# A minibinder against Cas2: a charged patch, a helical face and a loop

A lysine projects from one of the target's helices, and the starting binder surrounds it with aspartates, a serine and a phenylalanine. The target is the CRISPR-associated endoribonuclease Cas2 from Haliscomenobacteraceae, or possibly one domain of it, and the binder has 83 residues. All structures and binding effects here are inferred by computation, not observed.

Target sequence: MHLISYDIQDDALRLQLAKLLIQFGLHRIQYSVFMGRLKASRLPKLQKALQSLQAGKRWHSEDSIMLLPLHQYSEDNLEFIGPLPDRWLEITEKIHTLIL

Starting binder: SAEEIVREAIERAKEKGANEEMIEILEKVLEAIENGKKVRVIEDEDDIIIGDEDAEFLVFLSFDDDDLEFFAVNPNFDVSANQ

Modelled complex:
């Protein structure tokens, strides 16, 4: 499980970053925070894609992207003050039964 | 060059059984480069990442093993040279 948070000034770049994270299978849990599972083979590919954004002309010197690997204990004990993100049980895989 | 990398990527994608939509997007990227649109290409043995300077589009390919992975951010981008 990875948590990705970003602080990007440019609106167009920020939108591109969000869409990129969705394409990698991550879920938005807050305005600038995404979370999801990444296979070990996918993580380097995501890192390369994120680094490519830093090379563009819309990247500001104070922009940043944080990637945080979450251990199972941290994932299981993550707490929200306020409403849970949309589809939180699916994101954390707390729904183990498919009905079909 | 970026053009050569994209041409090789198209051929490799066809060999790996890419669908018509994937090939059309890659040919659109090639057309944009030929029209003078500035792009950045990051390439290694199995991965190619193509994006323009203005965060208009981004294309990702991976040829890892026998799998082809492909996605595009904003594939309906304008192929004319950027202003």
């Amino acid at each position: 499980m990875h948590l990705i948070s970003y602080d990007i000034q440019d609106d167009a770049l920020r939108l591109q970053l969000a869409k990129l994270l969705i394409q990698f299978g991550l879920h938005r849990i807050q305005y600038s925070v995404f979370m999801g599972r990444l296979k070990a083979s996918r993580l380097p590919k995501l890192q390369k894609a994120l680094q490519s954004l830093q090379a563009g002309k819309r990247w500001h010197s104070e922009d940043s992207i944080m990637l945080l690997p979450l251990h199972q204990y941290s994932e299981d004990n993550l707490e929200f003050i306020g409403p849970l993100p949309d589809r939180w049980l699916e994101i954390t895989e707390k729904i183990h039964t498919l009905i079909l | 060059s970026a053009e050569e990398i994209v041409r090789e990527a198209i051929e490799r994608a066809k060999e790996k059984g890419a669908n018509e939509e994937m090939i059309e997007i890659l040919e659109k990227v090639l057309e944009a480069i030929e029209n003078g649109k500035k792009v950045r290409v990051i390439e290694d043995e199995d991965d190619i990442i193509i994006g323009d300077e203005d965060a208009e589009f981004l294309v990702f390919l991976s040829f890892d093993d026998d799998d082809l992975e492909f996605f595009a951010v904003n594939p309906n981008f304008d192929v004319s040279a950027n202003q």

That lysine is target K45, part of a positive patch with target R42 and K48. The binder lays four strands against the target's helices, and its residues 53 to 55 form a loop beside target K57 and R58. Each design edits the binder of the running best, initially the starting sequence.

## The flanks of the site

Problem 1. What is the predicted binding verdict on R40L+D54E?

Solution. Unfavorable: weaker binding. Binder R40, on the first strand, rests on target A55 and hydrogen-bonds to its backbone, which a leucine side chain cannot do. Binder D54 forms salt bridges with target K57 and R58; glutamate keeps the charge but lengthens the reach. The variant finds no reliable placement, and either edit could be responsible.

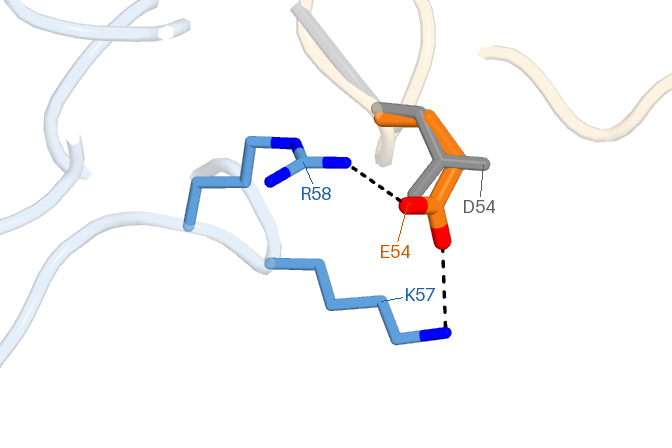
D54E beside target K57 and R58, with the old side chain gray, the new one orange and target residues blue. Only one of the repeated predictions is pictured each time, with dashes for its possible hydrogen bonds; the text follows the consensus of the predictions, so the two can differ.

Problem 2. Is V73A predicted to bind more strongly or more weakly than the running best?

Solution. Neither; it binds about equivalently. On the fourth strand, valine touches target Q16 and K19, whereas alanine touches target K19 and L20. Contacts shift elsewhere too: binder L58 meets target L53, while binder F60 leaves target F24. These exchanges may cancel out, and the edit is not kept.

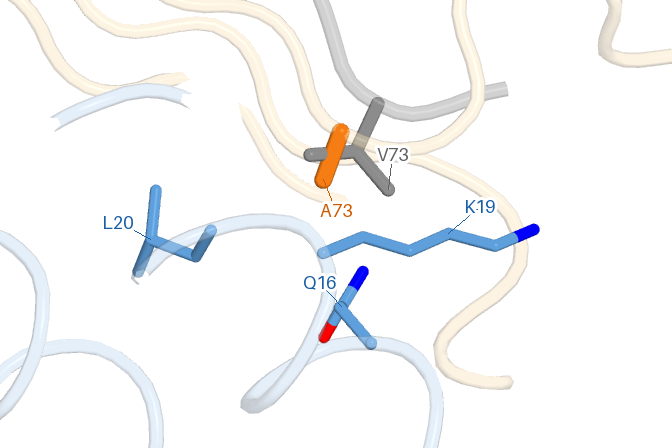
V73A with target Q16, K19 and L20.

## The positive patch and its hydrophobic neighbours

Problem 3. Could you tell me whether D64G+E69L gains or loses predicted affinity?

Solution. It loses affinity. Binder D64, in a loop, pairs with target K45, and binder E69, on the fourth strand, pairs with target R42. Glycine and leucine remove both charges, and the complex becomes uncertain. Losing these salt bridges is a plausible cause, though their shares cannot be separated.

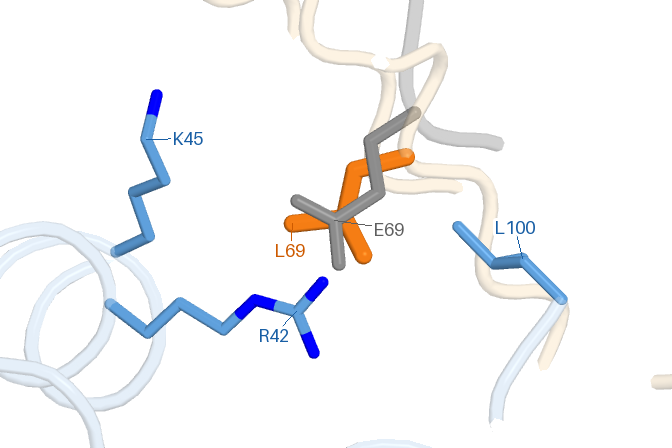
E69L with target R42, K45 and L100.

Problem 4. How does predicted binding respond to S62T?

Solution. Unfavorably: it weakens. Binder S62, on the third strand, lies against target K45 and hydrogen-bonds to it. Threonine keeps the hydroxyl, yet no dependable pose emerges. Its extra methyl group may crowd the lysine or turn the hydroxyl away.

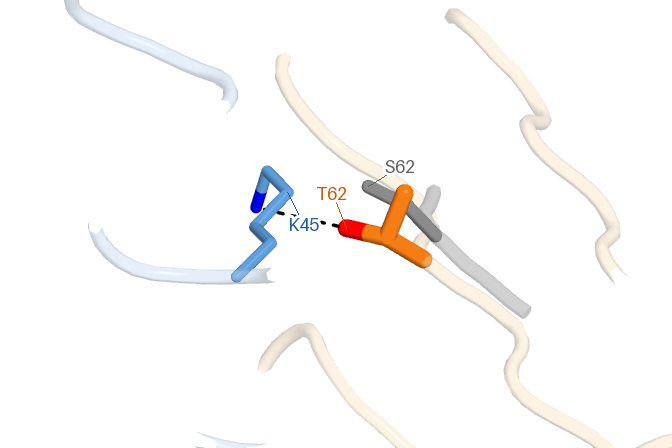
S62T beside target K45.

Problem 5. Which better describes F71G in the prediction, a stronger binder or a weaker one?

Solution. A weaker one. From the fourth strand, the ring of binder F71 covers target L20, Q23 and F24. Glycine leaves nothing to cover this largely hydrophobic surface and may also loosen the strand, which would explain why the variant has no clear docking position.

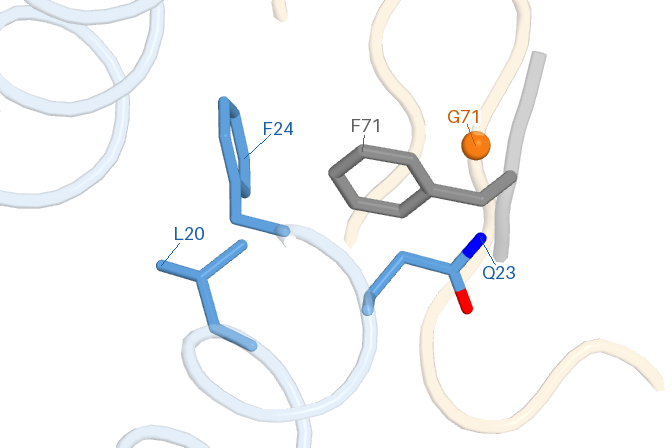
F71G with target L20, Q23 and F24.

## The loop at 53 to 55 and the adjoining strands

Problem 6. Does E53D gain or lose predicted affinity?

Solution. It gains affinity. Like the glutamate, binder D53 lies against target K57, but now their backbones also share a hydrogen bond. The shorter side chain perhaps lets the loop settle closer. Binder R40 moves its hydrogen bond from the backbone of target A55 to that of S52, and binder E69 replaces D47 as a partner of target K45. E53D joins the running best.

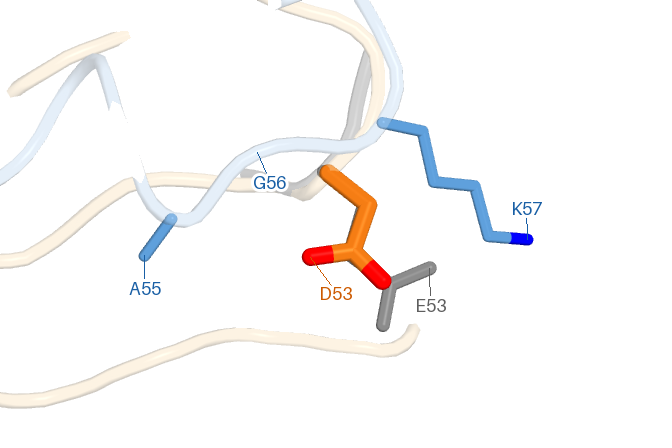
E53D with target A55, G56 and K57.

Problem 7. What is the computed verdict on I49L+A55P?

Solution. Strongly unfavorable: much weaker binding. Binder I49, on the second strand, sits against target K48, and binder A55 touches target L13. Leucine branches differently, while proline restricts the loop's backbone. Either could spoil the fit, and the model cannot place the variant with confidence.

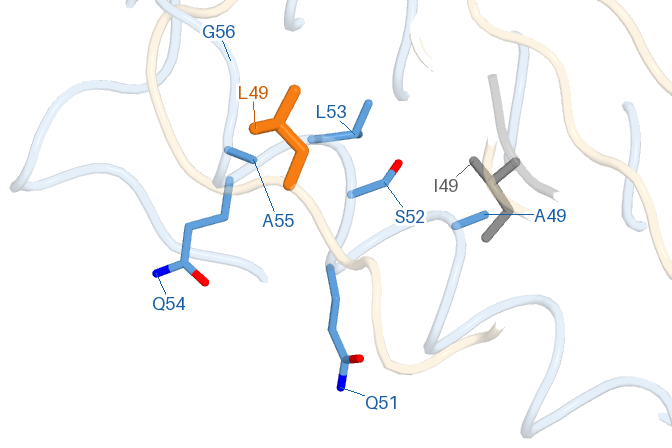
I49L laid onto the earlier design's pose, with target A49, S52, L53 and nearby residues.

Problem 8. Is R40K+D64N modelled as a stronger or a weaker binder?

Solution. A far weaker one, with no trustworthy pose. Lysine keeps the charge of binder R40 but may not reproduce its hydrogen bond to the backbone of target S52. Asparagine keeps the size of binder D64 but cannot form its salt bridge with target K45. Neither edit is isolated here.

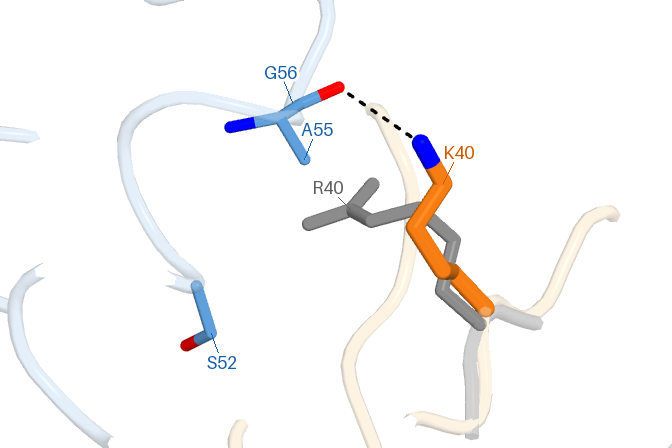
R40K with target S52, A55 and G56.

Problem 9. Please tell me which way D53L+D54S moves predicted affinity.

Solution. Affinity falls sharply. Binder D53 and D54 make backbone hydrogen bonds with target K57 and R58, respectively. Leucine and serine could in principle keep those bonds, but the binder's position becomes unresolved. A changed loop shape, or the loss of both negative charges beside a positive loop, may be the reason.

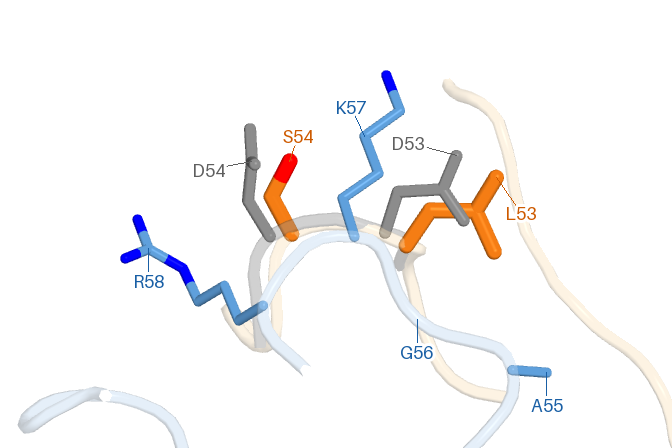
D53L+D54S with target A55, G56, K57 and R58.

## Across the face of the sheet

Problem 10. What verdict does the prediction give on A32K+I49V?

Solution. Very unfavorable: much weaker binding, and no settled complex. Binder A32, in the second helix, has no steady target contact, so lysine there might act through the binder's fold. Valine shortens the side chain that meets target K48. Both replacements of binder I49 come with another edit, so a need for isoleucine is only suggested.

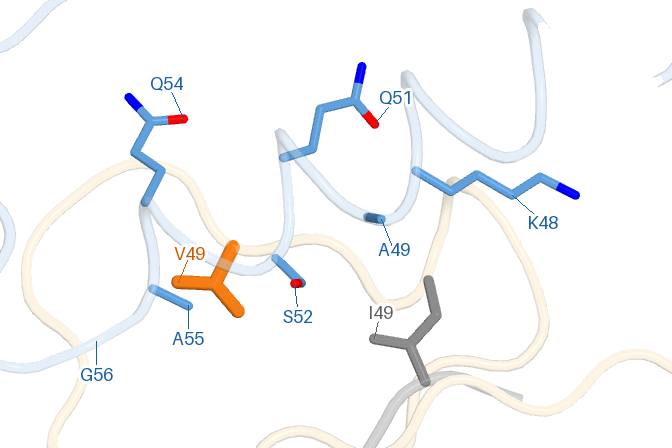
I49V laid onto the earlier design's pose, with target K48, A49, S52 and nearby residues.

Problem 11. Stronger or weaker: what is expected of R40V+E69D?

Solution. Much weaker. Valine cannot supply the side-chain hydrogen bond from binder R40 to target S52. Aspartate keeps the charge of binder E69 but may be too short to bridge target R42 and K45. With no credible pose, both explanations remain open.

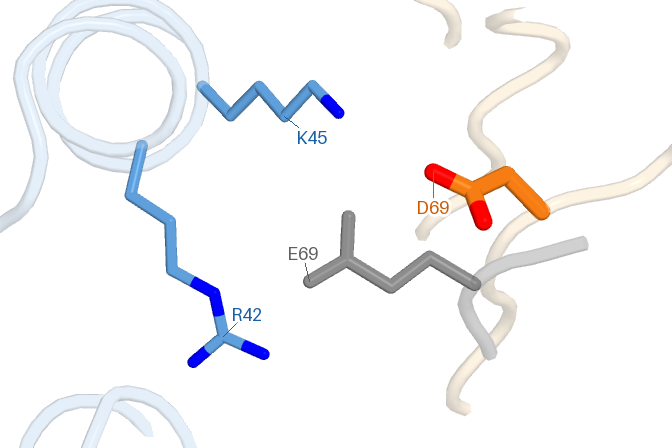
E69D laid onto the earlier design's pose, with target R42 and K45.

Problem 12. Would you say A55E gains or loses predicted affinity?

Solution. It loses a great deal. The methyl group of binder A55 rests on target L13. Glutamate brings bulk and charge to that hydrophobic contact, and the variant no longer docks convincingly. The spot probably suits a small, nonpolar residue.

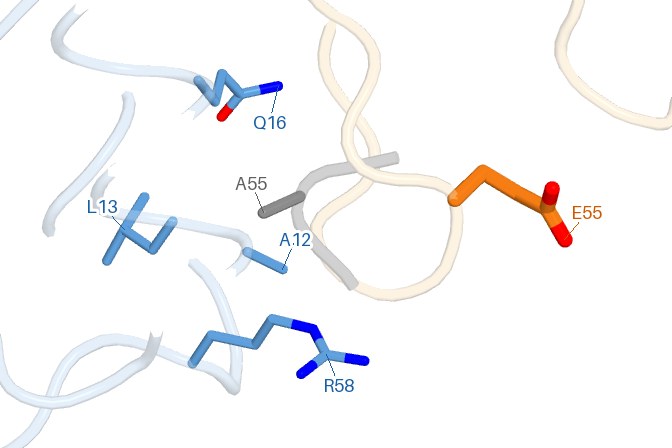
A55E laid onto the earlier design's pose, with target A12, L13, Q16 and R58.

Problem 13. What is the modelled verdict on A55P+F57E?

Solution. Strongly unfavorable: much weaker binding. Proline again replaces the alanine facing target L13. Binder F57, on the third strand, bonds to target Q16 through its backbone, so glutamate need not break that bond directly. The pose is nonetheless indeterminate, perhaps because proline distorts the loop or because the binder's fold needs the ring.

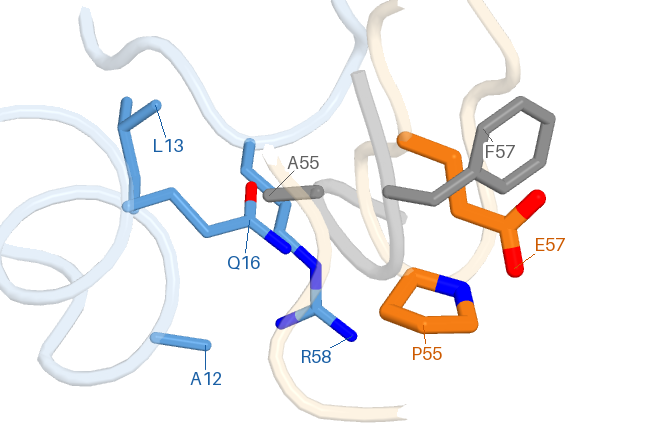
A55P+F57E with target A12, L13, Q16 and R58.

Problem 14. Does the model describe R40G+V73A as a stronger binder or a weaker one?

Solution. A far weaker one, without a reliable placement. Glycine removes the side chain that meets target S52 and A55, and alanine trims the one that meets target Q16 and K19. V73A alone makes little difference in design 2, so suspicion falls on R40G, although that comparison predates E53D.

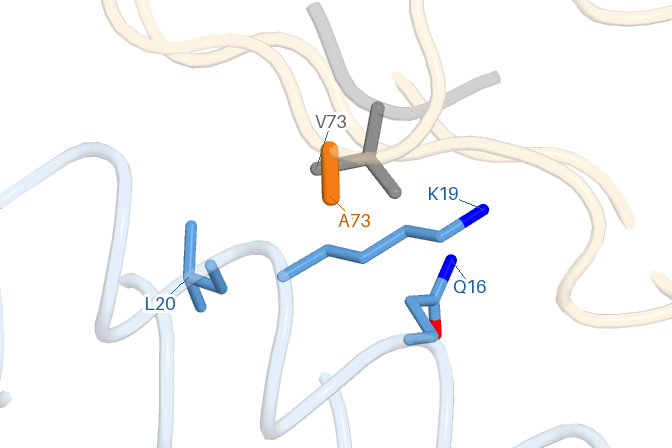
V73A with target Q16, K19 and L20.

Problem 15. Can you tell me whether predicted affinity rises or falls with R40N+V73L?

Solution. It rises. Binder N40 still rests on target A55, though arginine's hydrogen bond to target S52 is gone. Binder L73 gives up target Q16, keeps K19 and reaches L20 and Q23, plausibly extending the hydrophobic cover beside binder F71. Binder I42 also gains contact with target K48 and Q51, and binder D47 takes back the salt bridge to target K45 from E69. Both edits are carried forward and share the credit.

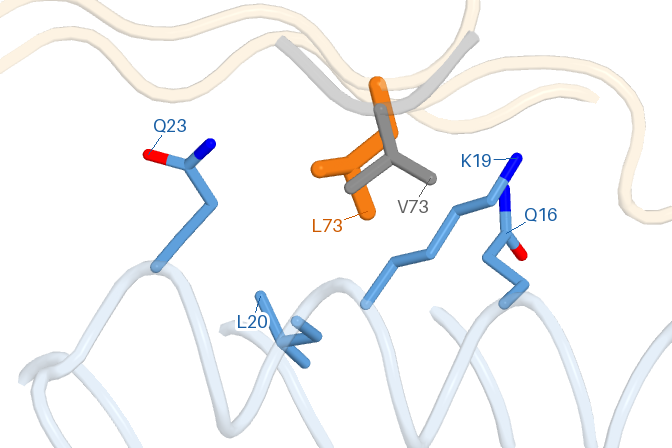
V73L with target Q16, K19, L20 and Q23.

## The charged contacts and the loops

Problem 16. What is the predicted verdict on D54N+D64E?

Solution. Favorable: stronger binding. Binder N54 loses aspartate's salt bridges with target K57 and R58 but keeps the backbone hydrogen bond to R58. The longer binder E64 still pairs with target K45. Binder D53 loses a hydrogen bond to the backbone of target K57, while binder N40 now bonds to both the side chain and the backbone of target S52. That closer fit may outweigh the losses. Both edits enter the running best.

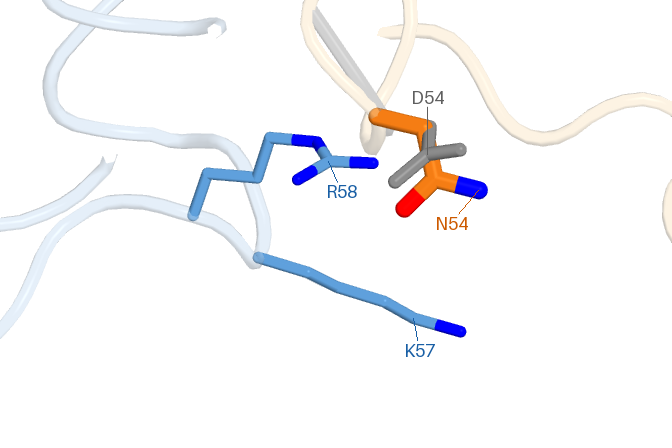
D54N beside target K57 and R58.

Problem 17. Is E69Q a stronger or a weaker binder by prediction?

Solution. A much weaker one. Binder E69 forms a salt bridge with target R42, whereas glutamine, similar in size but neutral, hardly meets it. This lone edit is good evidence that the charge matters here.

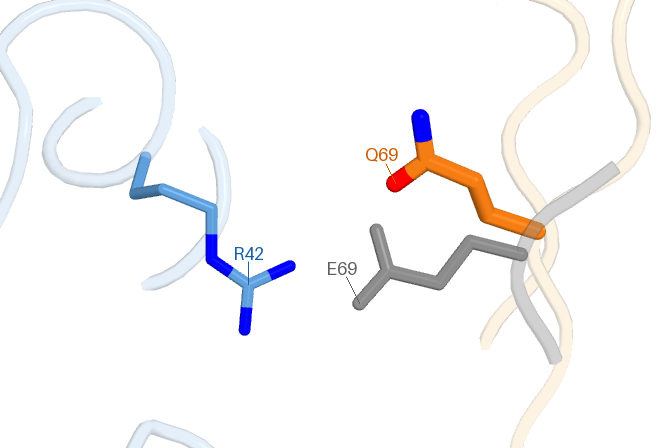
E69Q beside target R42.

Problem 18. Tell me, please, whether N54D+N76E gains or loses computed affinity.

Solution. It loses affinity. Binder D54 recovers its salt bridges with target K57 and R58, but binder N40 loses its hydrogen bond to the backbone of target S52. Binder position 76, in a loop, makes no steady target contact as either residue. Added salt bridges evidently do not guarantee a gain, though either edit could cause the drop.

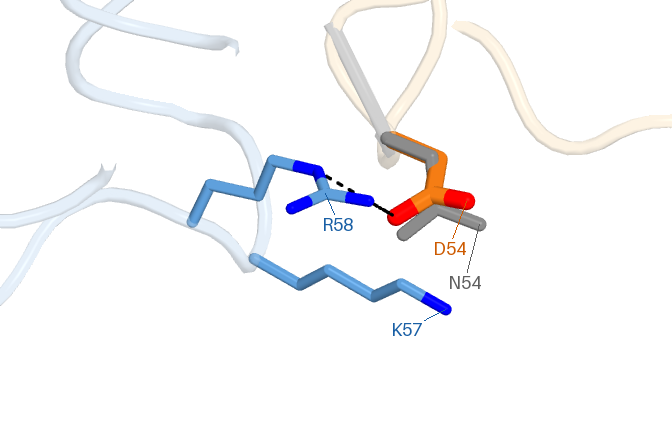
N54D beside target K57 and R58.

Problem 19. What binding verdict is computed for N54D+F77G?

Solution. Very unfavorable: much weaker binding. Binder D54 forms a salt bridge with target K57 and keeps the backbone bond to target R58. Neither F77 nor G77, in a binder loop, steadily touches the target, so the contacts do not explain the large loss. The ring may support the binder's own structure.

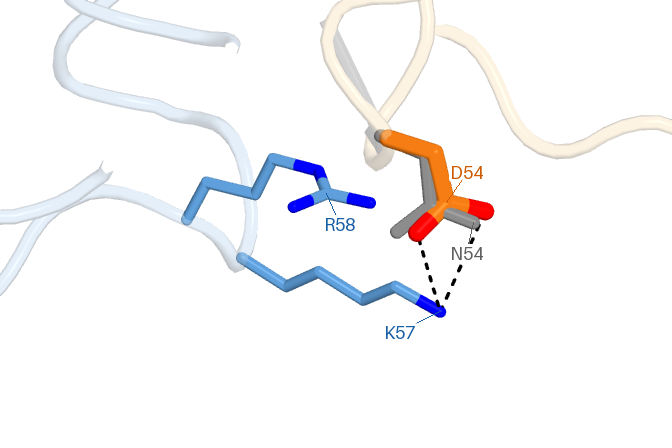
N54D with target K57 and R58.

## The whole interface

The overall best is design 16, which carries R40N+E53D+D54N+D64E+V73L. It has a confidently modelled interface and is predicted to bind far more strongly than the starting design.

Final binder: SAEEIVREAIERAKEKGANEEMIEILEKVLEAIENGKKVNVIEDEDDIIIGDDNAEFLVFLSFEDDDLEFFALNPNFDVSANQ

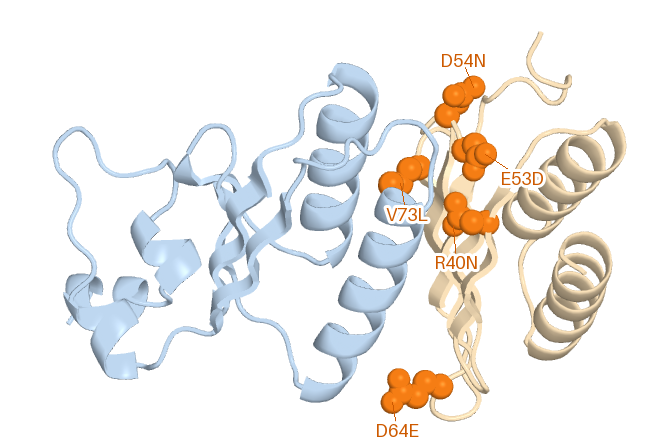
The whole final complex, with the target pale blue, the binder pale orange and side chains that differ from the start as orange spheres.

At the positive patch, the predictions favor acids: binder E69 against target R42, D47 and E64 against target K45, and D44 and D47 against target K48. The small hydroxyl side chain of binder S62 also suits target K45.

Along the helices, they favor hydrophobic cover: binder F71 and L73 around target L20 and Q23, F60 and F71 on target F24, I42 and I49 along target K48, and the small A55 on target L13. Toward the target's loop, they favor short polar residues, with binder N40 bonding to target S52, and D53 and N54 making backbone bonds with target K57 and R58.

The clearest things to avoid, each predicted to weaken binding on its own, are neutralizing binder E69, stripping the ring from F71, branching S62 and putting glutamate at binder position 55. Paired edits add more tentative warnings against proline at 55, replacing I49, removing the charge at 64, and glycine at 40 or 77.